Side-chain changes in a minibinder for Echinicola cytochrome c

The target, cytochrome c from Echinicola (possibly one domain of it): MIKAALTTVLVFTYLGWGAISLPPQDDLKASIKRGEEVYKDFCITCHMPDGKGVEGTFPPLAGADFLLEKRKESIHAIKYGLSGKISVNGQTYNNTMTNLRLYDDEVADVMNYILNTWGNKSTKKVTEKEVKNIEEGKPTAK

The starting binder, 75 residues long: MKKESLKDKAIRIMEFLYESFKEQIKNQSKKNRKKIIDMYFNQKLRLEKKFLKEDPSLKKEFEKYDKMFFIIENL

This is the structural model for those sequences.
Amino acid sequence: MIKAALTTVLVFTYLGWGAISLPPQDDLKASIKRGEEVYKDFCITCHMPDGKGVEGTFPPLAGADFLLEKRKESIHAIKYGLSGKISVNGQTYNNTMTNLRLYDDEVADVMNYILNTWGNKSTKKVTEKEVKNIEEGKPTAK
Amino acid sequence: MKKESLKDKAIRIMEFLYESFKEQIKNQSKKNRKKIIDMYFNQKLRLEKKFLKEDPSLKKEFEKYDKMFFIIENL
Repeated sequence: MIKAALTTVLVFTYLGWGAISLPPQDDLKASIKRGEEVYKDFCITCHMPDGKGVEGTFPPLAGADFLLEKRKESIHAIKYGLSGKISVNGQTYNNTMTNLRLYDDEVADVMNYILNTWGNKSTKKVTEKEVKNIEEGKPTAK
Repeated sequence: MKKESLKDKAIRIMEFLYESFKEQIKNQSKKNRKKIIDMYFNQKLRLEKKFLKEDPSLKKEFEKYDKMFFIIENL
């Protein structure tokens, strides 16, 4: 009786400490899976199933320096839309991506999908909190 | 997190598709216009099939997008 109670307390104490040091959440894989559905609903028409876009019209996401090097700007573009000249892999694009009407959790999920598909790899999970903290700047309002 | 009905989600996605289509068809060559029209029409069909499988009553809502796509095709 007393030995069983002590064992139970130790297990609970370890789980408490273990929760702080638990391995990374497996929700990156879940986020990627949800993000694939977001991509198919909102992005695939322009950026294509292979993420290569359309040369001169829709920039690539697969191996794209803009995406991989400009994380905040990439999140901002998905969240609020993007227009004007950008450079992607040394090519100029001057098209408009209209506001996608995504919620912050959908933005995070689709970012995780595109950052981890077509040979792209990013172990730093995009979170809903990170997306929420990216506000529309005055110059980018519409 | 906001809880969204299936209908409201379908409307949100279809409204984006329409606004995106309207934007992308501007100032296109005849050849590129056809490509863009085909891309957007195929996406519209895929989305409608997906949502009608879940809620067939959405057919009436989707009929307005048929008219809207037809108008844009002739711009």

The site comprised a helical stretch of the target around D41, F42 and T45, a loop bearing T57 and F58, and a loop from N94 to Y103. The binder's first helix lay mainly along that last loop, and its second against the helical stretch. None of these binders was made or tested, so every structure and binding effect is a prediction. Each mutant was built on the working design, the best sequence up to that point.

Mutant 1 combined E19→P and Q43→R. E19, in the first helix, had grazed target T98, while Q43, in the second, had hydrogen-bonded to the backbone of target K40 and D41. When both were introduced, predicted binding declined sharply. No reliable pose emerged. Proline may have disrupted the helix, or arginine fitted poorly.

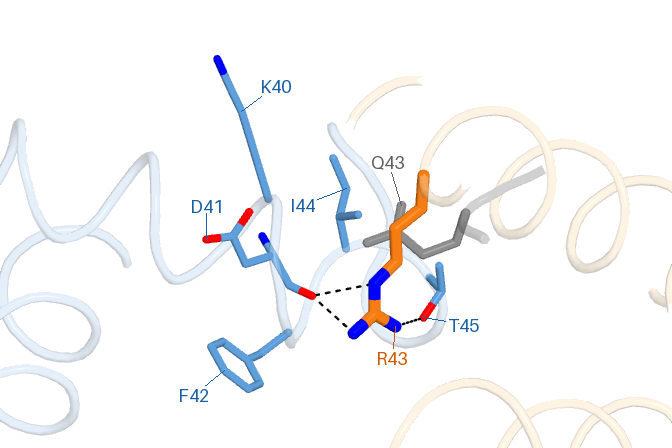
Q43→R near target K40, D41 and T45, with the old side chain gray, the new one orange and target residues blue. Only one of the repeated predictions is pictured each time, with dashes for its possible hydrogen bonds; a bond that most other predictions lack is treated as absent in the text.

Mutant 2 paired E4→F with Q43→L. E4, in the N-terminal loop, had packed against and hydrogen-bonded to target Y103, and Q43 had bonded to the target backbone. This variant lost much of its predicted affinity. F4 rested on Y103 and L43 on target T45, and binder E19 gained a salt bridge to target R101. Neither greasy side chain could hydrogen-bond, a likely cost.

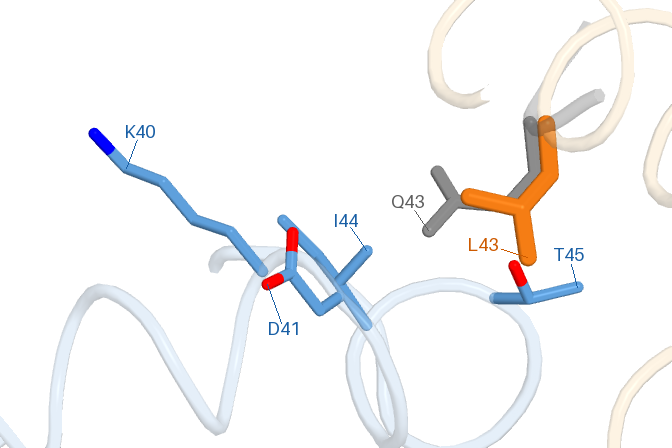
Q43→L near target K40, D41 and T45.

Mutant 3 carried E23→D and M39→F. E23, in the first helix, had touched target T96 and T98, hydrogen-bonding to T96; M39, in the second, had lain on target T45 and F58. Once both were in the sequence, computed affinity was essentially unchanged. D23 bonded to T98, while F39 exchanged T45 for target M48 and V54, apparently an even trade overall.

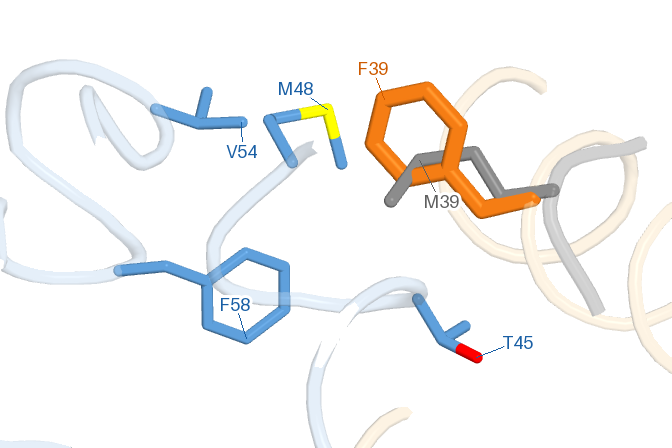
M39→F among target T45, M48, V54 and F58.

Mutant 4 was N32→K, at a second-helix position without lasting target contact. Following this change, modelled binding was about the same. The longer lysine reached target T57 and hydrogen-bonded to it, but this evidently added little, and the starting sequence remained the working design.

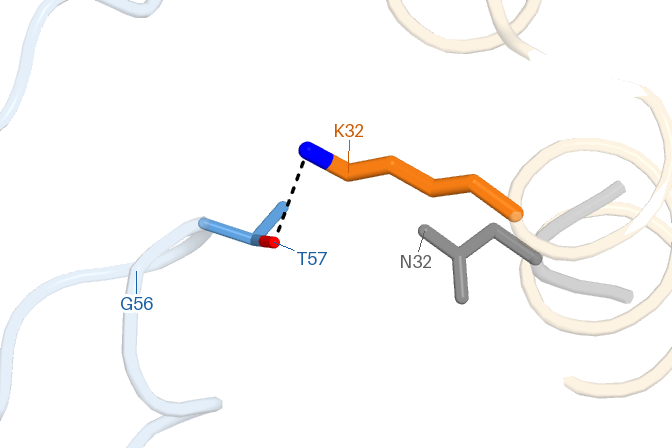
N32→K beside target G56 and T57.

Mutant 5 was N27→M, at a first-helix position that also lacked steady contact. When methionine was introduced, predicted binding improved. It lay against target N95 and T96, while binder F16 gained contact with target T98 and E19 paired with target R101. A long nonpolar side chain probably covered surface that asparagine had left open. This became the working design.

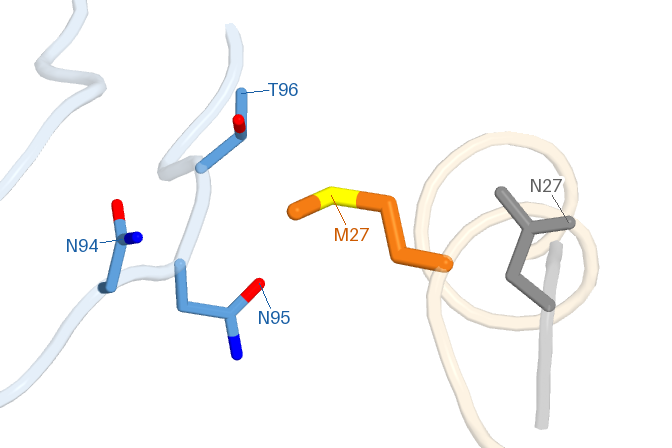
N27→M near target N94, N95 and T96, with the earlier binder overlaid on the new pose.

Mutant 6 was F16→H. This first-helix ring had nestled among target F42, T98, N99 and L100. The variant roughly kept the working design's predicted affinity. Histidine still touched F42 and L100 and hydrogen-bonded to the backbone of F42 and N99, perhaps making up for lost packing. F16 was retained.

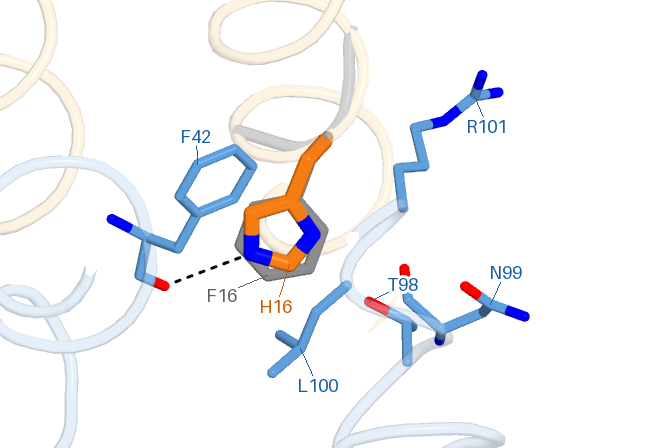
F16→H among target F42, T98, N99 and L100.

Mutant 7 joined E4→S with E19→G. E4 had held target Y103, and E19 had formed the salt bridge to target R101. With both changes in place, computed affinity was lower. Neither small residue kept a steady contact. Either loss could have mattered, as could glycine's tendency to loosen helices.

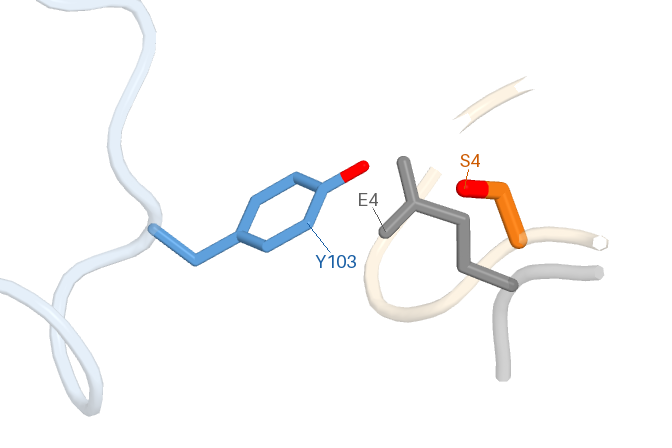
E4→S beside target Y103.

Mutant 8 combined F16→L and Y40→L. F16 had sat between target F42 and the T98–L100 segment, and Y40, in the second helix, on target T45. Following these changes, modelled binding was greatly reduced. L16 kept only F42 and L100, and L40 had no stable partner. Binder F21 picked up target T45 and C46, but R12 and E23 lost packing on target R101 and T96. Removing both rings may have unsettled the fit.

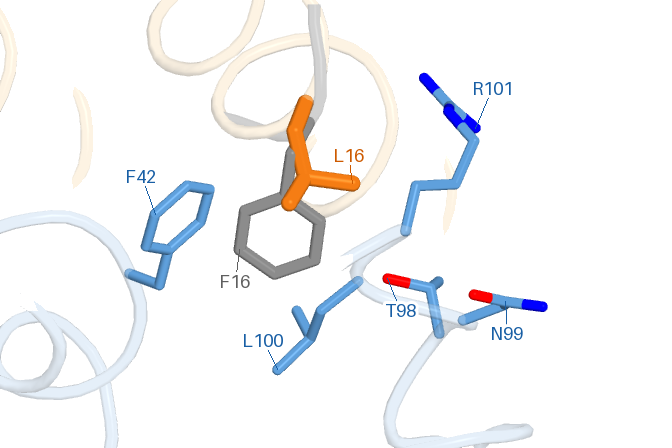
F16→L among target F42, T98, N99 and L100.

Mutant 9 was Q43→T. In the working design, Q43 had bonded to the backbone of target K40 and leaned on target T45. When threonine was introduced, predicted binding declined. It hydrogen-bonded to T45 but no longer to K40, suggesting that this position needed glutamine's reach as well as its polarity.

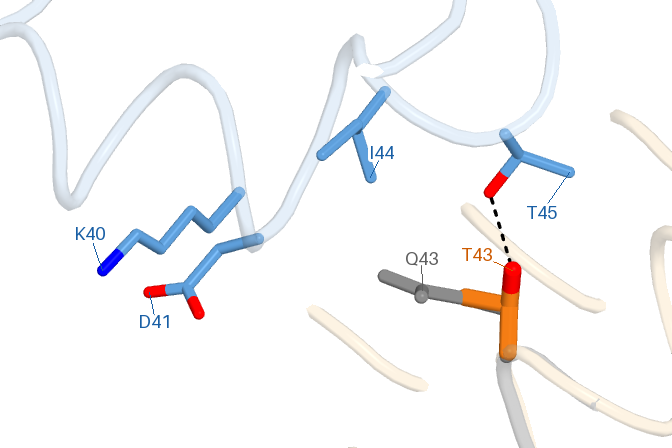
Q43→T near target K40 and T45.

Mutant 10 was Q24→E. This first-helix glutamine had rested on target F58 and hydrogen-bonded to target N95 and the backbone of T96. The variant lost predicted affinity. Glutamate kept F58 and N95 but not the backbone bond, probably because a carboxylate cannot donate a hydrogen bond as an amide can.

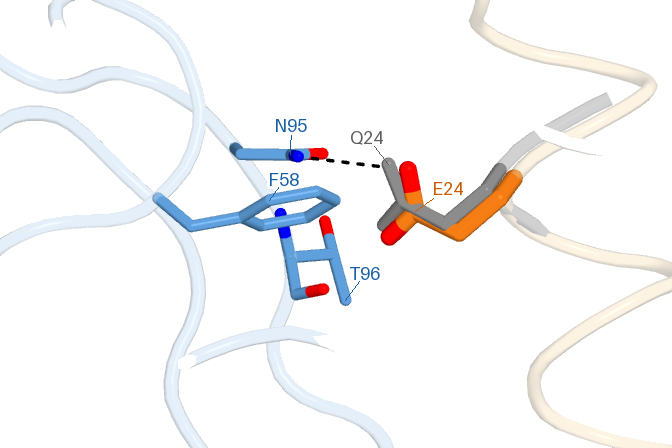
Q24→E among target F58, N95 and T96.

Mutant 11 paired R12→T with F16→R. R12, in the first helix, had packed on target R101 and Y103, bonded to the R101 backbone and formed a salt bridge with target E106. F16 had lain against target F42 and L100, among others. Once both were replaced, computed affinity was far lower. The pose was too uncertain to read. Stripping R12's contacts and putting a charge into a greasy patch were both plausible causes.

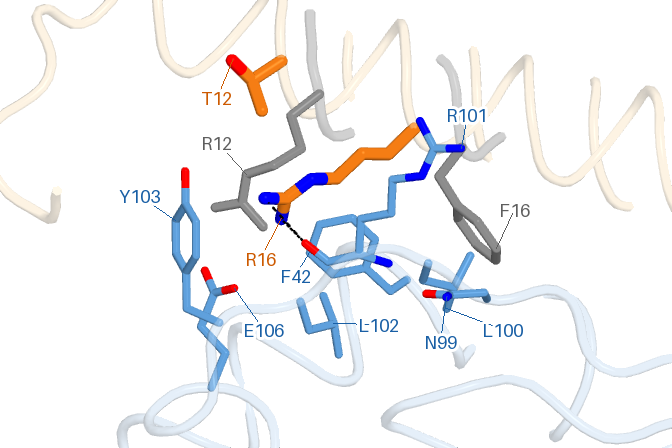
R12→T and F16→R near target F42, L100, R101, Y103 and E106.

Mutant 12 combined E23→V and N32→K. E23 had packed on target T96 and T98, no longer with a hydrogen bond, and N32 had no steady partner. Following these changes, modelled binding was enhanced. V23 touched both threonines, and K32 bonded to target T57. Since N32→K alone had done little, valine was the likelier contributor, perhaps suiting the threonine methyl groups better than a charge did, though it was never tried alone. Both changes entered the working design.

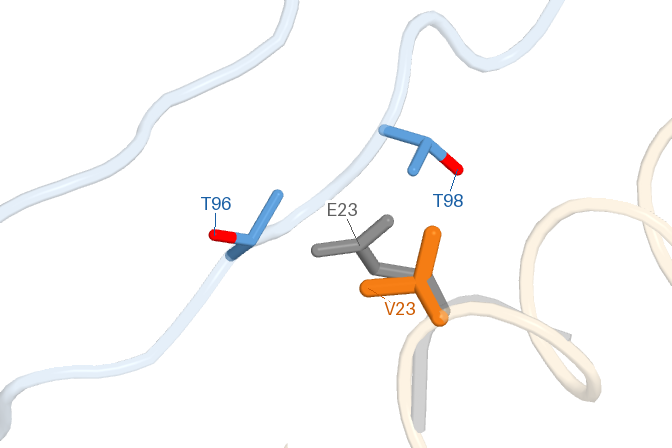
E23→V against target T96 and T98.

Mutant 13 was M1→K, at the N-terminus, where methionine had touched target Y103. When lysine was introduced, predicted binding held about steady. K1 only brushed Y103, suggesting that this terminal contact mattered little. M1 stayed.

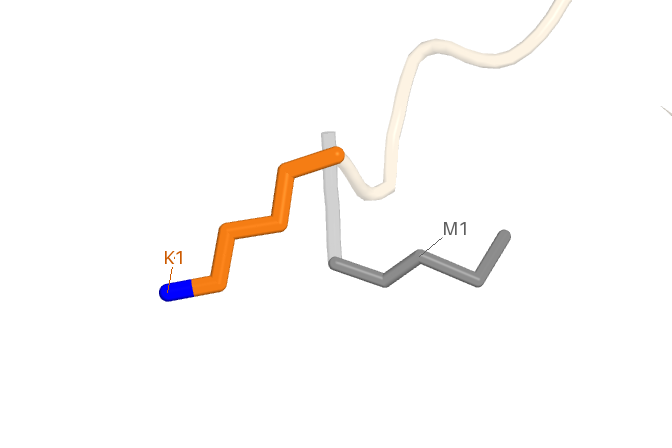
M1→K, with the earlier binder overlaid on the new pose and no target residue near enough to draw.

Mutant 14 carried M27→N and L47→K. M27 had covered target N95 and T96, and L47, in the second helix, had lain on target D41. The variant lost a great deal of predicted affinity. K47 formed a salt bridge with D41, but N27 scarcely reached its loop. Binder F16 and Q43 lost packing on target T98 and T45, and E4 came near the like-charged target E106. Undoing mutant 5's change probably hurt, while lysine's own effect remained unknown.

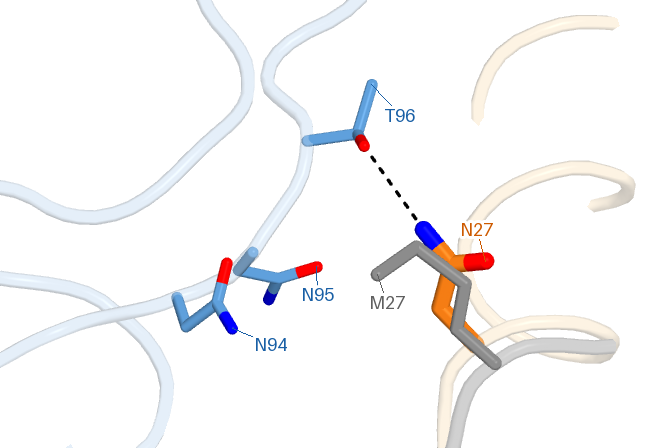
M27→N near target N94, N95 and T96.

Mutant 15 was M27→H, again replacing the methionine on target N95 and T96. Once histidine was in the sequence, computed affinity was lower. It bonded to the backbone of target N94 and touched N95, but left T96. Flexible nonpolar coverage seemed to be worth more here than a hydrogen bond.

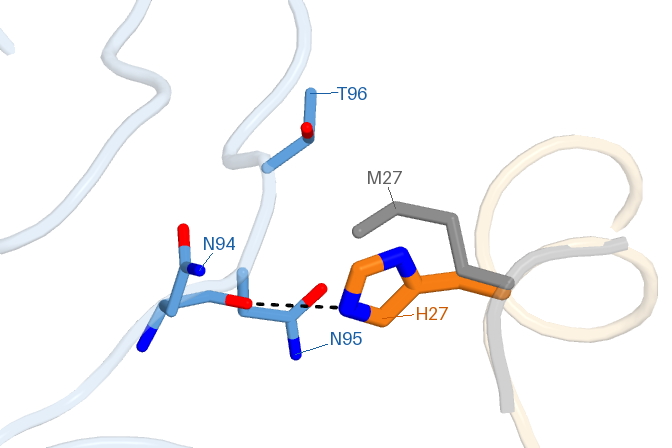
M27→H near target N94, N95 and T96.

Mutant 16 joined F16→I with K32→H. F16 had contacted target F42 and T98 through R101, and K32 had bonded to target T57. Following these changes, modelled binding was reduced. I16 lost T98 and N99, H32 made no lasting contact, and binder R12 stopped packing on R101. Like leucine, isoleucine may have been a poor substitute for a flat ring, though neither was tried alone.

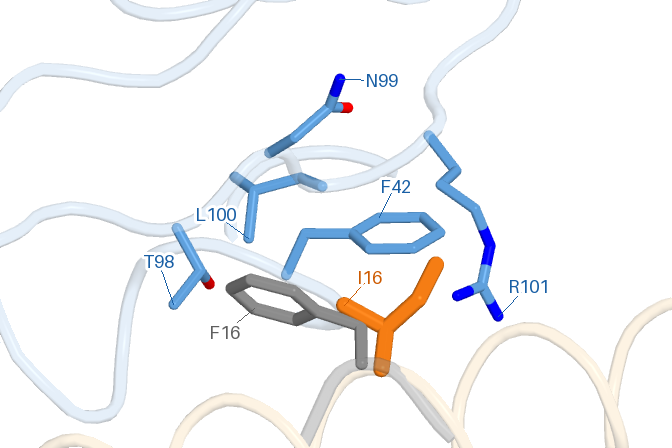
F16→I among target F42, T98, N99, L100 and R101.

The best design was mutant 12, carrying E23→V, N27→M and N32→K. It had a confidently modelled interface and was predicted to bind far better than the start.

Its sequence: MKKESLKDKAIRIMEFLYESFKVQIKMQSKKKRKKIIDMYFNQKLRLEKKFLKEDPSLKKEFEKYDKMFFIIENL

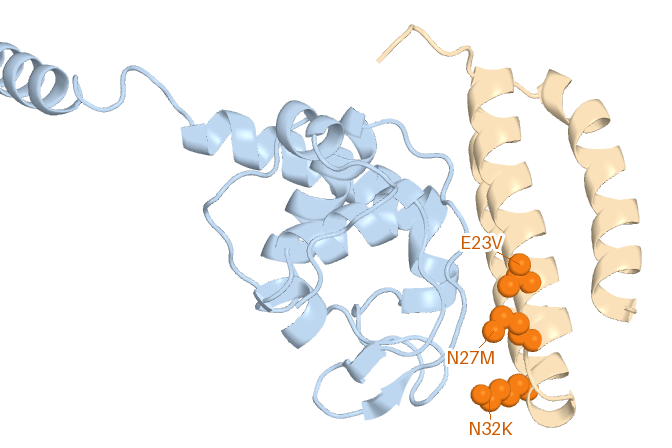
The final complex, with the target pale blue, the binder pale orange and side chains that differ from the start as orange spheres.

For this target, the predictions favored nonpolar coverage of the N95–T98 loop segment, with methionine at binder position 27 and probably valine at 23. They favored a flat ring at 16, phenylalanine or histidine, against target F42 and L100, and glutamines at 24 and 43 to reach the backbone of target T96 and K40. Binder E4, R12 and E19, facing target Y103, E106 and R101, and Y40, on target T45, looked worth keeping, although each was changed only alongside another residue. Positions 1 and 32 seemed more forgiving. The predictions argued against polar replacements at 27, an acid at 24, a shorter side chain at 43 and, less certainly, aliphatic or charged residues at 16 and helix breakers at 19.